Interviewer: The starting design is this nanobody: QLQLQESGPGLVKPSETLSLTCTVSGGSIKKRRVLWSWIRQPPGKGLEWIGHIFGSGFAFYNPSLKNRVTISVDTSKNQFSLKLSSVTAADTAVYYCARQTQKPNEYDSRGQGTLVTVSS

Its target is a nucleotide modification associated domain-containing protein from Pseudomonadota: MSILFLRVGIDRGCGGSLSPRFEDGTFEYVPIPEFSEIAEGRGVTYADLPARCGVSLTSYVRSHRYTHYDPEFETYTYGEPSEPKRSQLLRLKPDDYLVFYAGFQGPGIAPGTCFVIGYFCVNQIHPAPTDSAWPPASLVHLHRNAHFRRKNPEKTLVVVEGDPSGSRLLTLTRPFSDGGQRVLPEIAQIVGFHGSVMRAVGRWVPAAHEERTVGWLLS

Predicted complex (target, then binder):
Amino acid sequence: MSILFLRVGIDRGCGGSLSPRFEDGTFEYVPIPEFSEIAEGRGVTYADLPARCGVSLTSYVRSHRYTHYDPEFETYTYGEPSEPKRSQLLRLKPDDYLVFYAGFQGPGIAPGTCFVIGYFCVNQIHPAPTDSAWPPASLVHLHRNAHFRRKNPEKTLVVVEGDPSGSRLLTLTRPFSDGGQRVLPEIAQIVGFHGSVMRAVGRWVPAAHEERTVGWLLS
Amino acid sequence: QLQLQESGPGLVKPSETLSLTCTVSGGSIKKRRVLWSWIRQPPGKGLEWIGHIFGSGFAFYNPSLKNRVTISVDTSKNQFSLKLSSVTAADTAVYYCARQTQKPNEYDSRGQGTLVTVSS
Repeated sequence: MSILFLRVGIDRGCGGSLSPRFEDGTFEYVPIPEFSEIAEGRGVTYADLPARCGVSLTSYVRSHRYTHYDPEFETYTYGEPSEPKRSQLLRLKPDDYLVFYAGFQGPGIAPGTCFVIGYFCVNQIHPAPTDSAWPPASLVHLHRNAHFRRKNPEKTLVVVEGDPSGSRLLTLTRPFSDGGQRVLPEIAQIVGFHGSVMRAVGRWVPAAHEERTVGWLLS
Repeated sequence: QLQLQESGPGLVKPSETLSLTCTVSGGSIKKRRVLWSWIRQPPGKGLEWIGHIFGSGFAFYNPSLKNRVTISVDTSKNQFSLKLSSVTAADTAVYYCARQTQKPNEYDSRGQGTLVTVSS
């Protein structure tokens, strides 16, 4: 069972903001803005997303209306057309894990401190679609993913489909990094990797740490 | 077919240690990627997860119990065990051992349960 950790959600480098974490450890997942051209009528706005604490997600973005909701936790999909993450996703197999973390702001934390927000238990990996149609007719069950809402076809798109019974968006954040966005020592003992978590490249859990990481995710 | 059976004292005095053993038959506790769990149900309440362990010996615990609980495996006997220290009347419950699915608080096999009463 392979486990890959990915950074997601709005941050200062992509969207100019941070997701909110509250005093009780609850949070809002604020996805990045959509910067690509959207197919007519297909856009998802920040106002369309479920708000978990009663305040519209529009409150956490300045001028962006449309979001790139990815990962999405309605049908549990994550898409990536670009290297190196595309190649990392292609190594995943059924029953592997894709774990998502994001940078936060809120009481008692340095802005940009990272927390785990959710994970997929992998059901299927979908490499680049072969259909002539966009979005592909053979992949209708994936059409909620933000990449399939884009006007232009993405020939290199890989989509990870999570198993709904083993995948979740957490209610409470889980600790991941310190205020300098480096893996906390106690978390490193679980996940088996150290250092910075600020970059877009995913981090693999070493084989010796796979069981303890899954035990932690499911606790 | 997989079977789990709890064993241990049904009565424990306050401040003492509750100790239970789960014997697994019809399957191996060493089977990879399988979580073995202790759960309990206090009178009139829902199920509460105590903790879980892999056959490799890595355990994780409910944060509310963390400093009082130890779960361990004995692979030679195909068993895993629970120790809960410093018990009070609030620890009176039916205790179950179970095999956990890949979802939190979801179990696909469970023992019959054993009542443990903490009585002064």

How does the nanobody sit?

Designer: Every structure and binding verdict here comes from computation, not experiment. Numbering is sequential along each chain, without an antibody scheme.

CDR2 lies along a target helix, with F54 against target E211 and V214, F58 against target R212, and F60 across target R212, G215 and W216. Binder H52 hydrogen-bonds to the backbone of target G215, and framework W49 meets target S219. CDR1 reaches target M1, and CDR3 touches target S165, G166 and R168.

Interviewer: What does R32->P/R33->I do in CDR1?

Designer: Predicted affinity decreases. Binder R32 originally grazes target E211, and R33 rests on target M1. The edits remove two positive charges and constrain the backbone, but the variant has no reliable pose to show which matters.

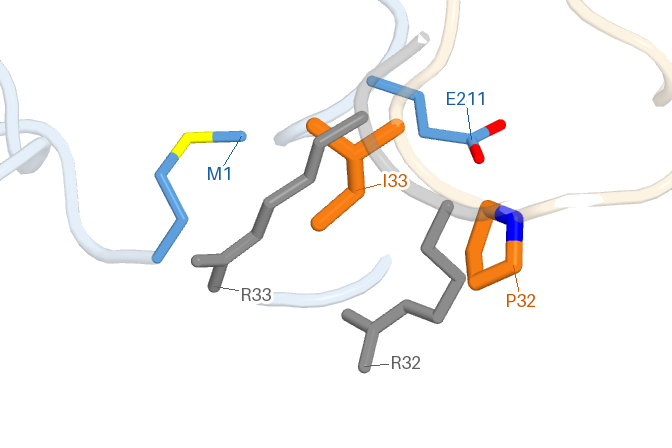
R32->P/R33->I near target M1 and E211, with old side chains gray, new ones orange and target residues blue. Throughout, dashed lines are the polar contacts of just the one model drawn; the discussion ignores those that don't recur across predictions.

Interviewer: And F54->R/F60->L in CDR2?

Designer: That is a far poorer predicted binder. Both rings cover the target helix, so losing their broad surfaces may be costly, although the variant cannot be placed with confidence.

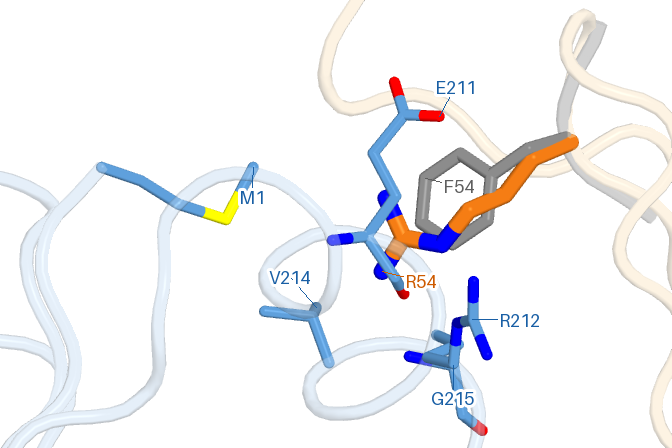
F54->R, laid onto the earlier pose, near target E211, R212, V214 and G215.

Interviewer: What about R32->K/T101->A?

Designer: The calculation strongly disfavors it. Binder R32 only brushes target E211, as CDR3's T101 does target L218. Such faint contacts don't explain the result, and the new pose is uncertain.

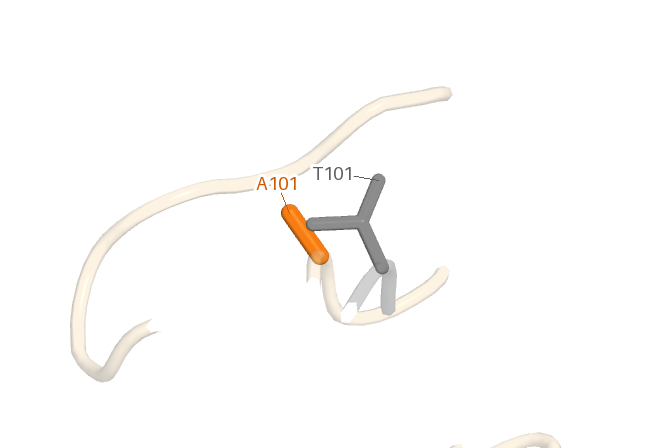
T101->A, with no target residue close enough to be drawn.

Interviewer: How does R33->L/H52->D/S56->N fare?

Designer: It is predicted to impair binding severely. In the working design, R33 meets target M1, while H52 and S56 hydrogen-bond to target G215 and E211, respectively. No dependable pose emerges, and no single edit can be blamed.

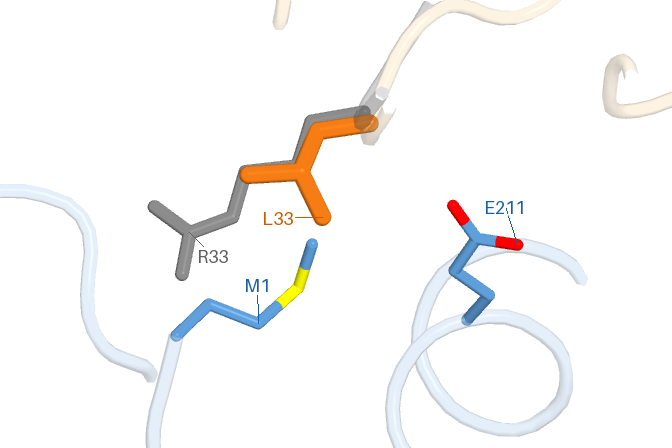
R33->L, laid onto the earlier pose, near target M1 and E211.

Interviewer: What happens with R33->H/L35->V?

Designer: Expected affinity falls. Both CDR1 side chains shorten, R33 where it meets target M1 and L35 where it skims target L218. Without a trustworthy pose, the cause stays open.

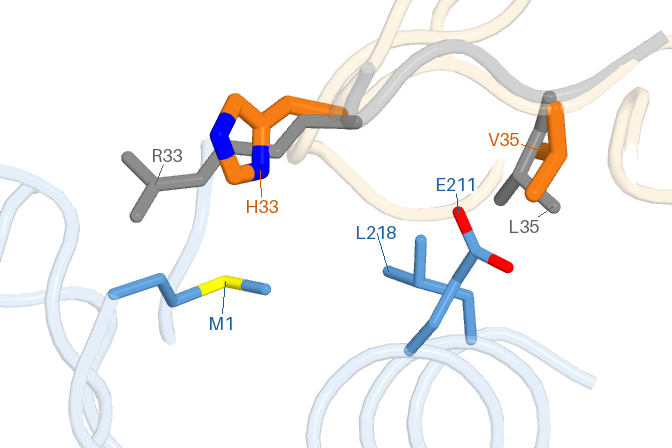
R33->H/L35->V near target M1, E211 and L218.

Interviewer: And Q102->F in CDR3?

Designer: Predicted affinity increases, making this the working design. The glutamine only grazes target Y97, C121, G166 and L218. Phenylalanine settles against target M1 and V214, and its backbone hydrogen-bonds to target Y97. Those greasy methionine and valine side chains probably suit a ring better than a polar amide. Elsewhere, binder F54 loses target V214, while binder F60 gains target S219.

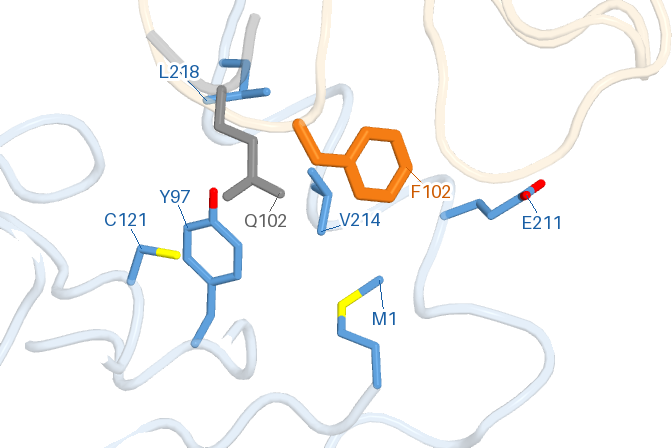
Q102->F among target M1, Y97, C121, E211, V214 and L218.

Interviewer: From there, what does R32->G/L35->H do?

Designer: It is expected to reduce affinity sharply. In the working design, R32 now forms a salt bridge with target E211, and L35 lies on target G215. A polar histidine may fit that spot poorly, and glycine may loosen the loop, but there is no reliable pose to check.

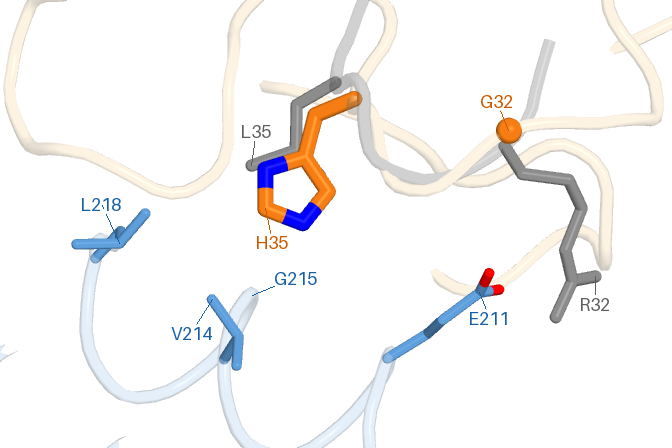
R32->G/L35->H near target E211, V214, G215 and L218.

Interviewer: What about R33->K/L35->V/K103->T?

Designer: Predicted affinity drops steeply. The replaced binder residues touch target M1, touch target G215 and form a salt bridge with target D163, respectively. The variant's placement is too uncertain to say which interactions survive.

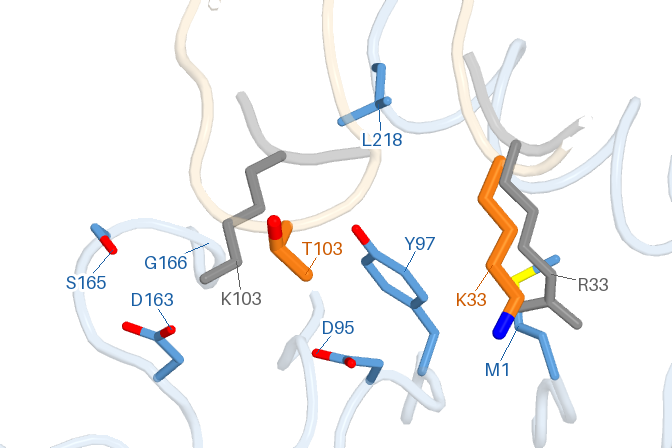
K103->T and R33->K near target M1, D95, Y97 and D163.

Interviewer: And R32->K/F102->M/P104->S?

Designer: It is a poorer predicted binder. Binder M102 keeps the phenylalanine's partners, but S104 gives up the proline's packing against target Y119, G166, R168 and L218. The salt bridges to target E211 and D163 also disappear. New hydrogen bonds from binder N105 to target S165 apparently don't compensate.

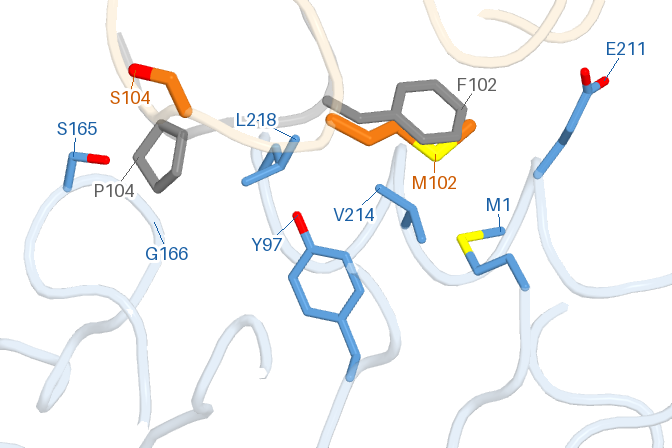
F102->M/P104->S near target M1, Y97, S165, G166 and V214.

Interviewer: How does F54->L/K103->T/N105->L fare?

Designer: It is predicted to improve binding greatly and becomes the working design. Binder L54 keeps target E211 and exchanges target G215 for R212. Binder T103 rests against target D95, replacing the salt bridge to target D163. Binder L105 reaches target L218, where asparagine has no steady partner, while binder P104 loses its packing. Burying leucine against leucine may help, but the edits share the credit.

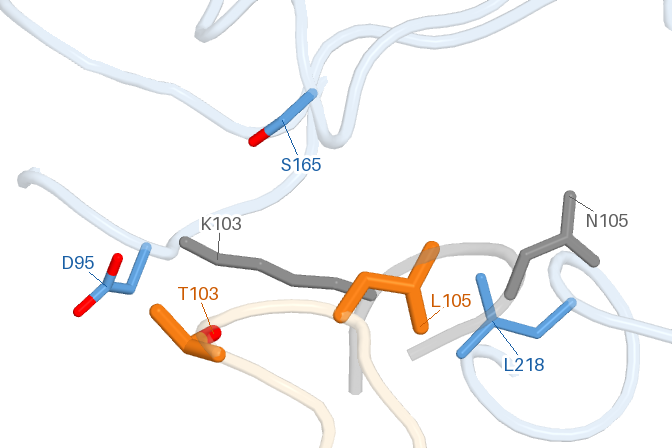
K103->T/N105->L near target D95, S165 and L218, with the old binder laid onto the new pose.

Interviewer: What happens with R32->S/R33->K/L35->V?

Designer: Predicted affinity is about the same, so the working design stays. Binder S32 loses the salt bridge to target E211. Binder K33 keeps a backbone hydrogen bond to that glutamate but leaves target M1, and binder V35 hardly reaches target G215. These CDR1 side-chain contacts seem dispensable in this background.

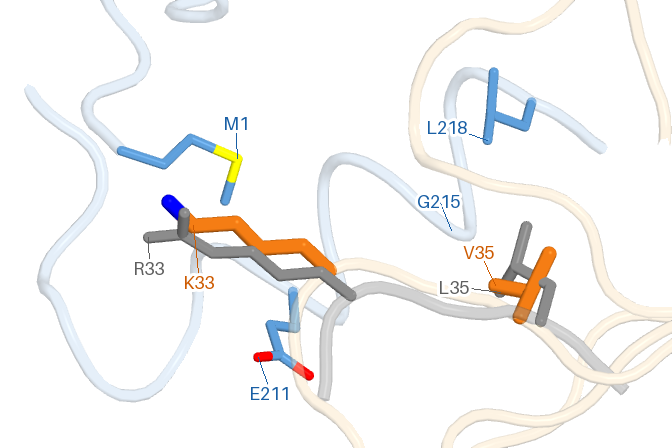
R33->K/L35->V near target M1, E211, G215 and L218.

Interviewer: And L54->F/F60->M/L105->V?

Designer: This variant is heavily disfavored by the calculation. Binder F54 shifts from target R212 back to G215. Binder M60 holds target G215 and W216 but loses I190 and S219. Binder V105 retains target L218 and adds a backbone hydrogen bond to target S165, while CDR1 sheds contacts. Poorer coverage of the helix is a plausible cause.

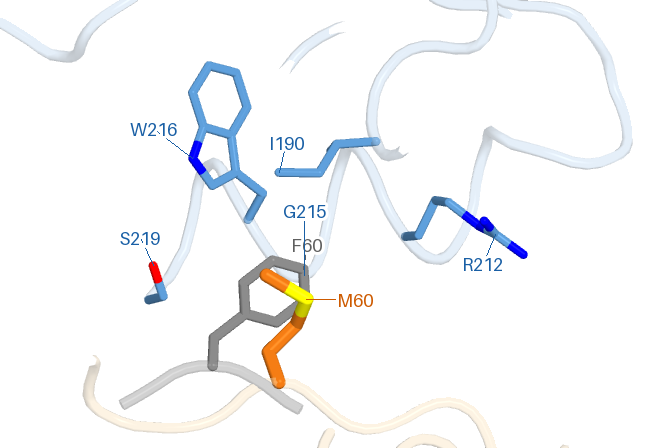
F60->M near target I190, R212, G215, W216 and S219.

Interviewer: What does R33->K/P104->S do?

Designer: It is expected to enhance affinity, and both edits carry forward. Binder K33 only brushes target M1 and E211, losing the arginine's packing and backbone hydrogen bond. Binder S104 skims target S165, where proline has no stable contact. The gains are next door: binder T103 adds target C121, and binder L105 leaves target L218 to pair backbones with target S165. Removing proline may let this version of CDR3 settle differently, though neither edit is isolated.

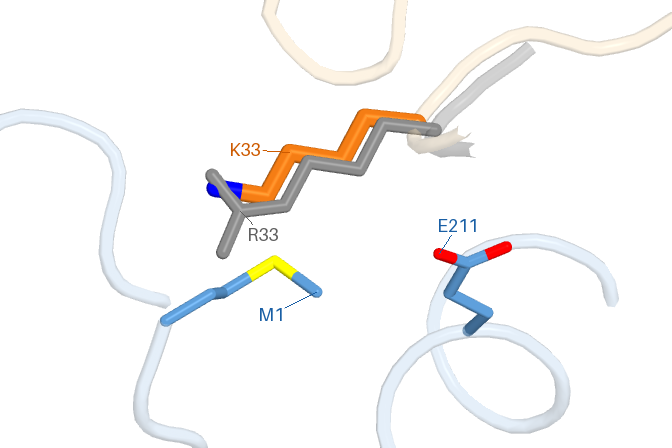
R33->K near target M1 and E211.

Interviewer: What about R32->Y/L35->A?

Designer: Predicted binding holds level, and the edits aren't kept. Tyrosine still leans on target E211, without a salt bridge, while alanine loses target G215 and L218. Binder L54 and Q100 pick up those two residues, perhaps compensating.

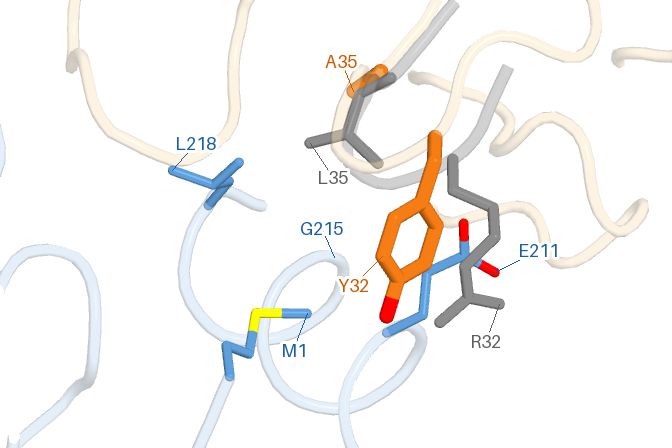
R32->Y/L35->A near target M1, E211, G215 and L218.

Interviewer: How does R32->A/F60->D fare?

Designer: Predicted affinity decreases. Alanine loses the salt bridge to target E211, and aspartate retains only target S219, giving up target R212, G215 and W216. Since other variants tolerate losing that bridge, replacing a broad ring with a small charged group is the likelier cause.

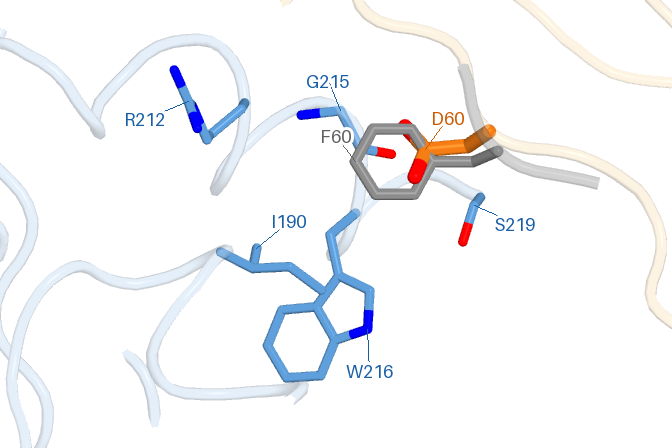
F60->D near target I190, R212, G215, W216 and S219.

Interviewer: And R32->K alone?

Designer: The calculation shows no clear preference, so arginine stays. Lysine still lies against target E211 but forms no salt bridge, again suggesting that this charge pair adds little here.

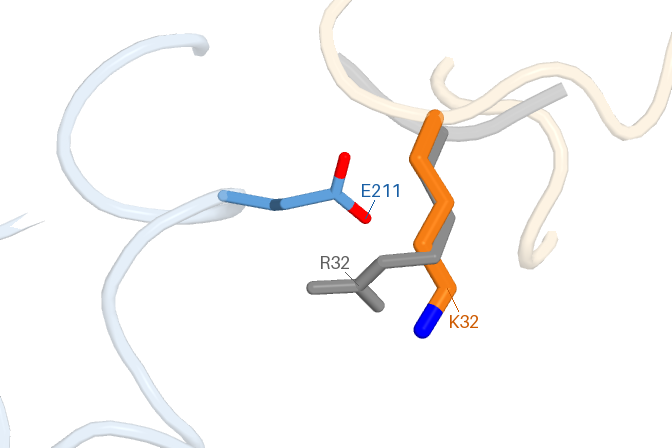
R32->K beside target E211.

Interviewer: What happens with H52->I?

Designer: It is a much poorer predicted binder. Histidine hydrogen-bonds to the backbone of target G215 and touches target L218 and S219. Isoleucine contacts target G215 and S219, but loses L218, and its side chain cannot hydrogen-bond. Glycine leaves the helix backbone accessible, which probably rewards a well-placed polar partner.

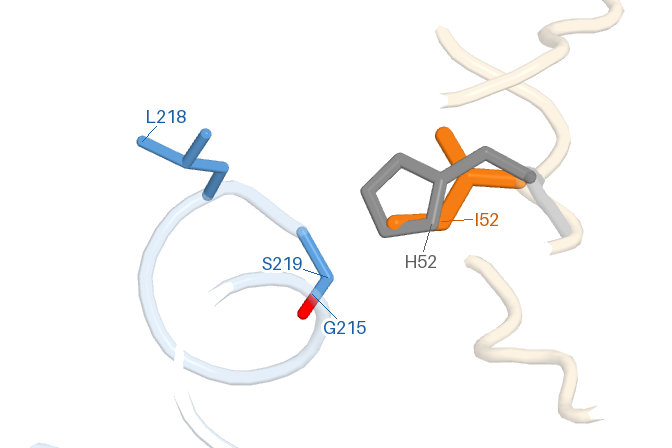
H52->I near target G215, L218 and S219.

Interviewer: Which design comes out best overall?

Designer: The one carrying R33->K/F54->L/Q102->F/K103->T/P104->S/N105->L. It is a far better predicted binder than the start, with a confidently modelled interface. Its sequence is: QLQLQESGPGLVKPSETLSLTCTVSGGSIKKRKVLWSWIRQPPGKGLEWIGHILGSGFAFYNPSLKNRVTISVDTSKNQFSLKLSSVTAADTAVYYCARQTFTSLEYDSRGQGTLVTVSS

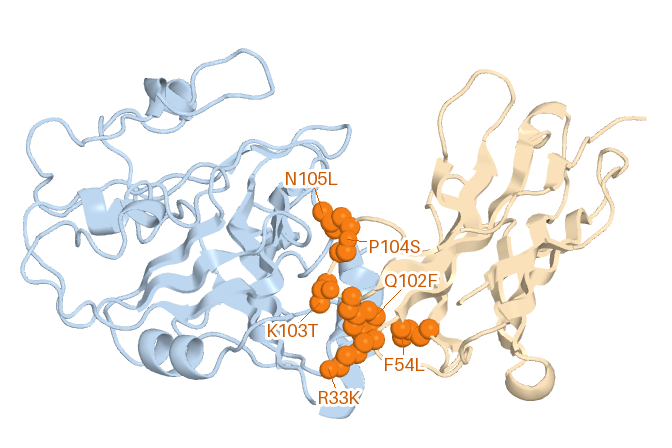
The whole final complex, with the target pale blue, the binder pale orange and side chains that differ from the start as orange spheres.

Interviewer: So what does this target want from a binder?

Designer: The predictions favor close coverage of the target from E211 to S219. That means histidine at binder position 52 for the backbone of target G215, and a broad aromatic ring at binder 60 across target R212, G215 and W216. Binder L35, W49, L54 and F58 supply the surrounding packing.

In CDR3, they favor phenylalanine at 102 against target M1 and V214, with its backbone bonded to target Y97. Compact T103 meets target D95 and C121, and L105, following a small serine, pairs backbones with target S165. Those three binder residues, like K33 and L54, are supported only in combination.

Binder positions 32 and 35 tolerate several replacements in the later designs, although CDR1 edits accompany predicted losses in earlier ones. The calculation disfavors trading binder H52's hydrogen bond for plain hydrophobic contact, and it disfavors every variant that replaces binder F60, whether with leucine, methionine or aspartate, though each also carries other edits.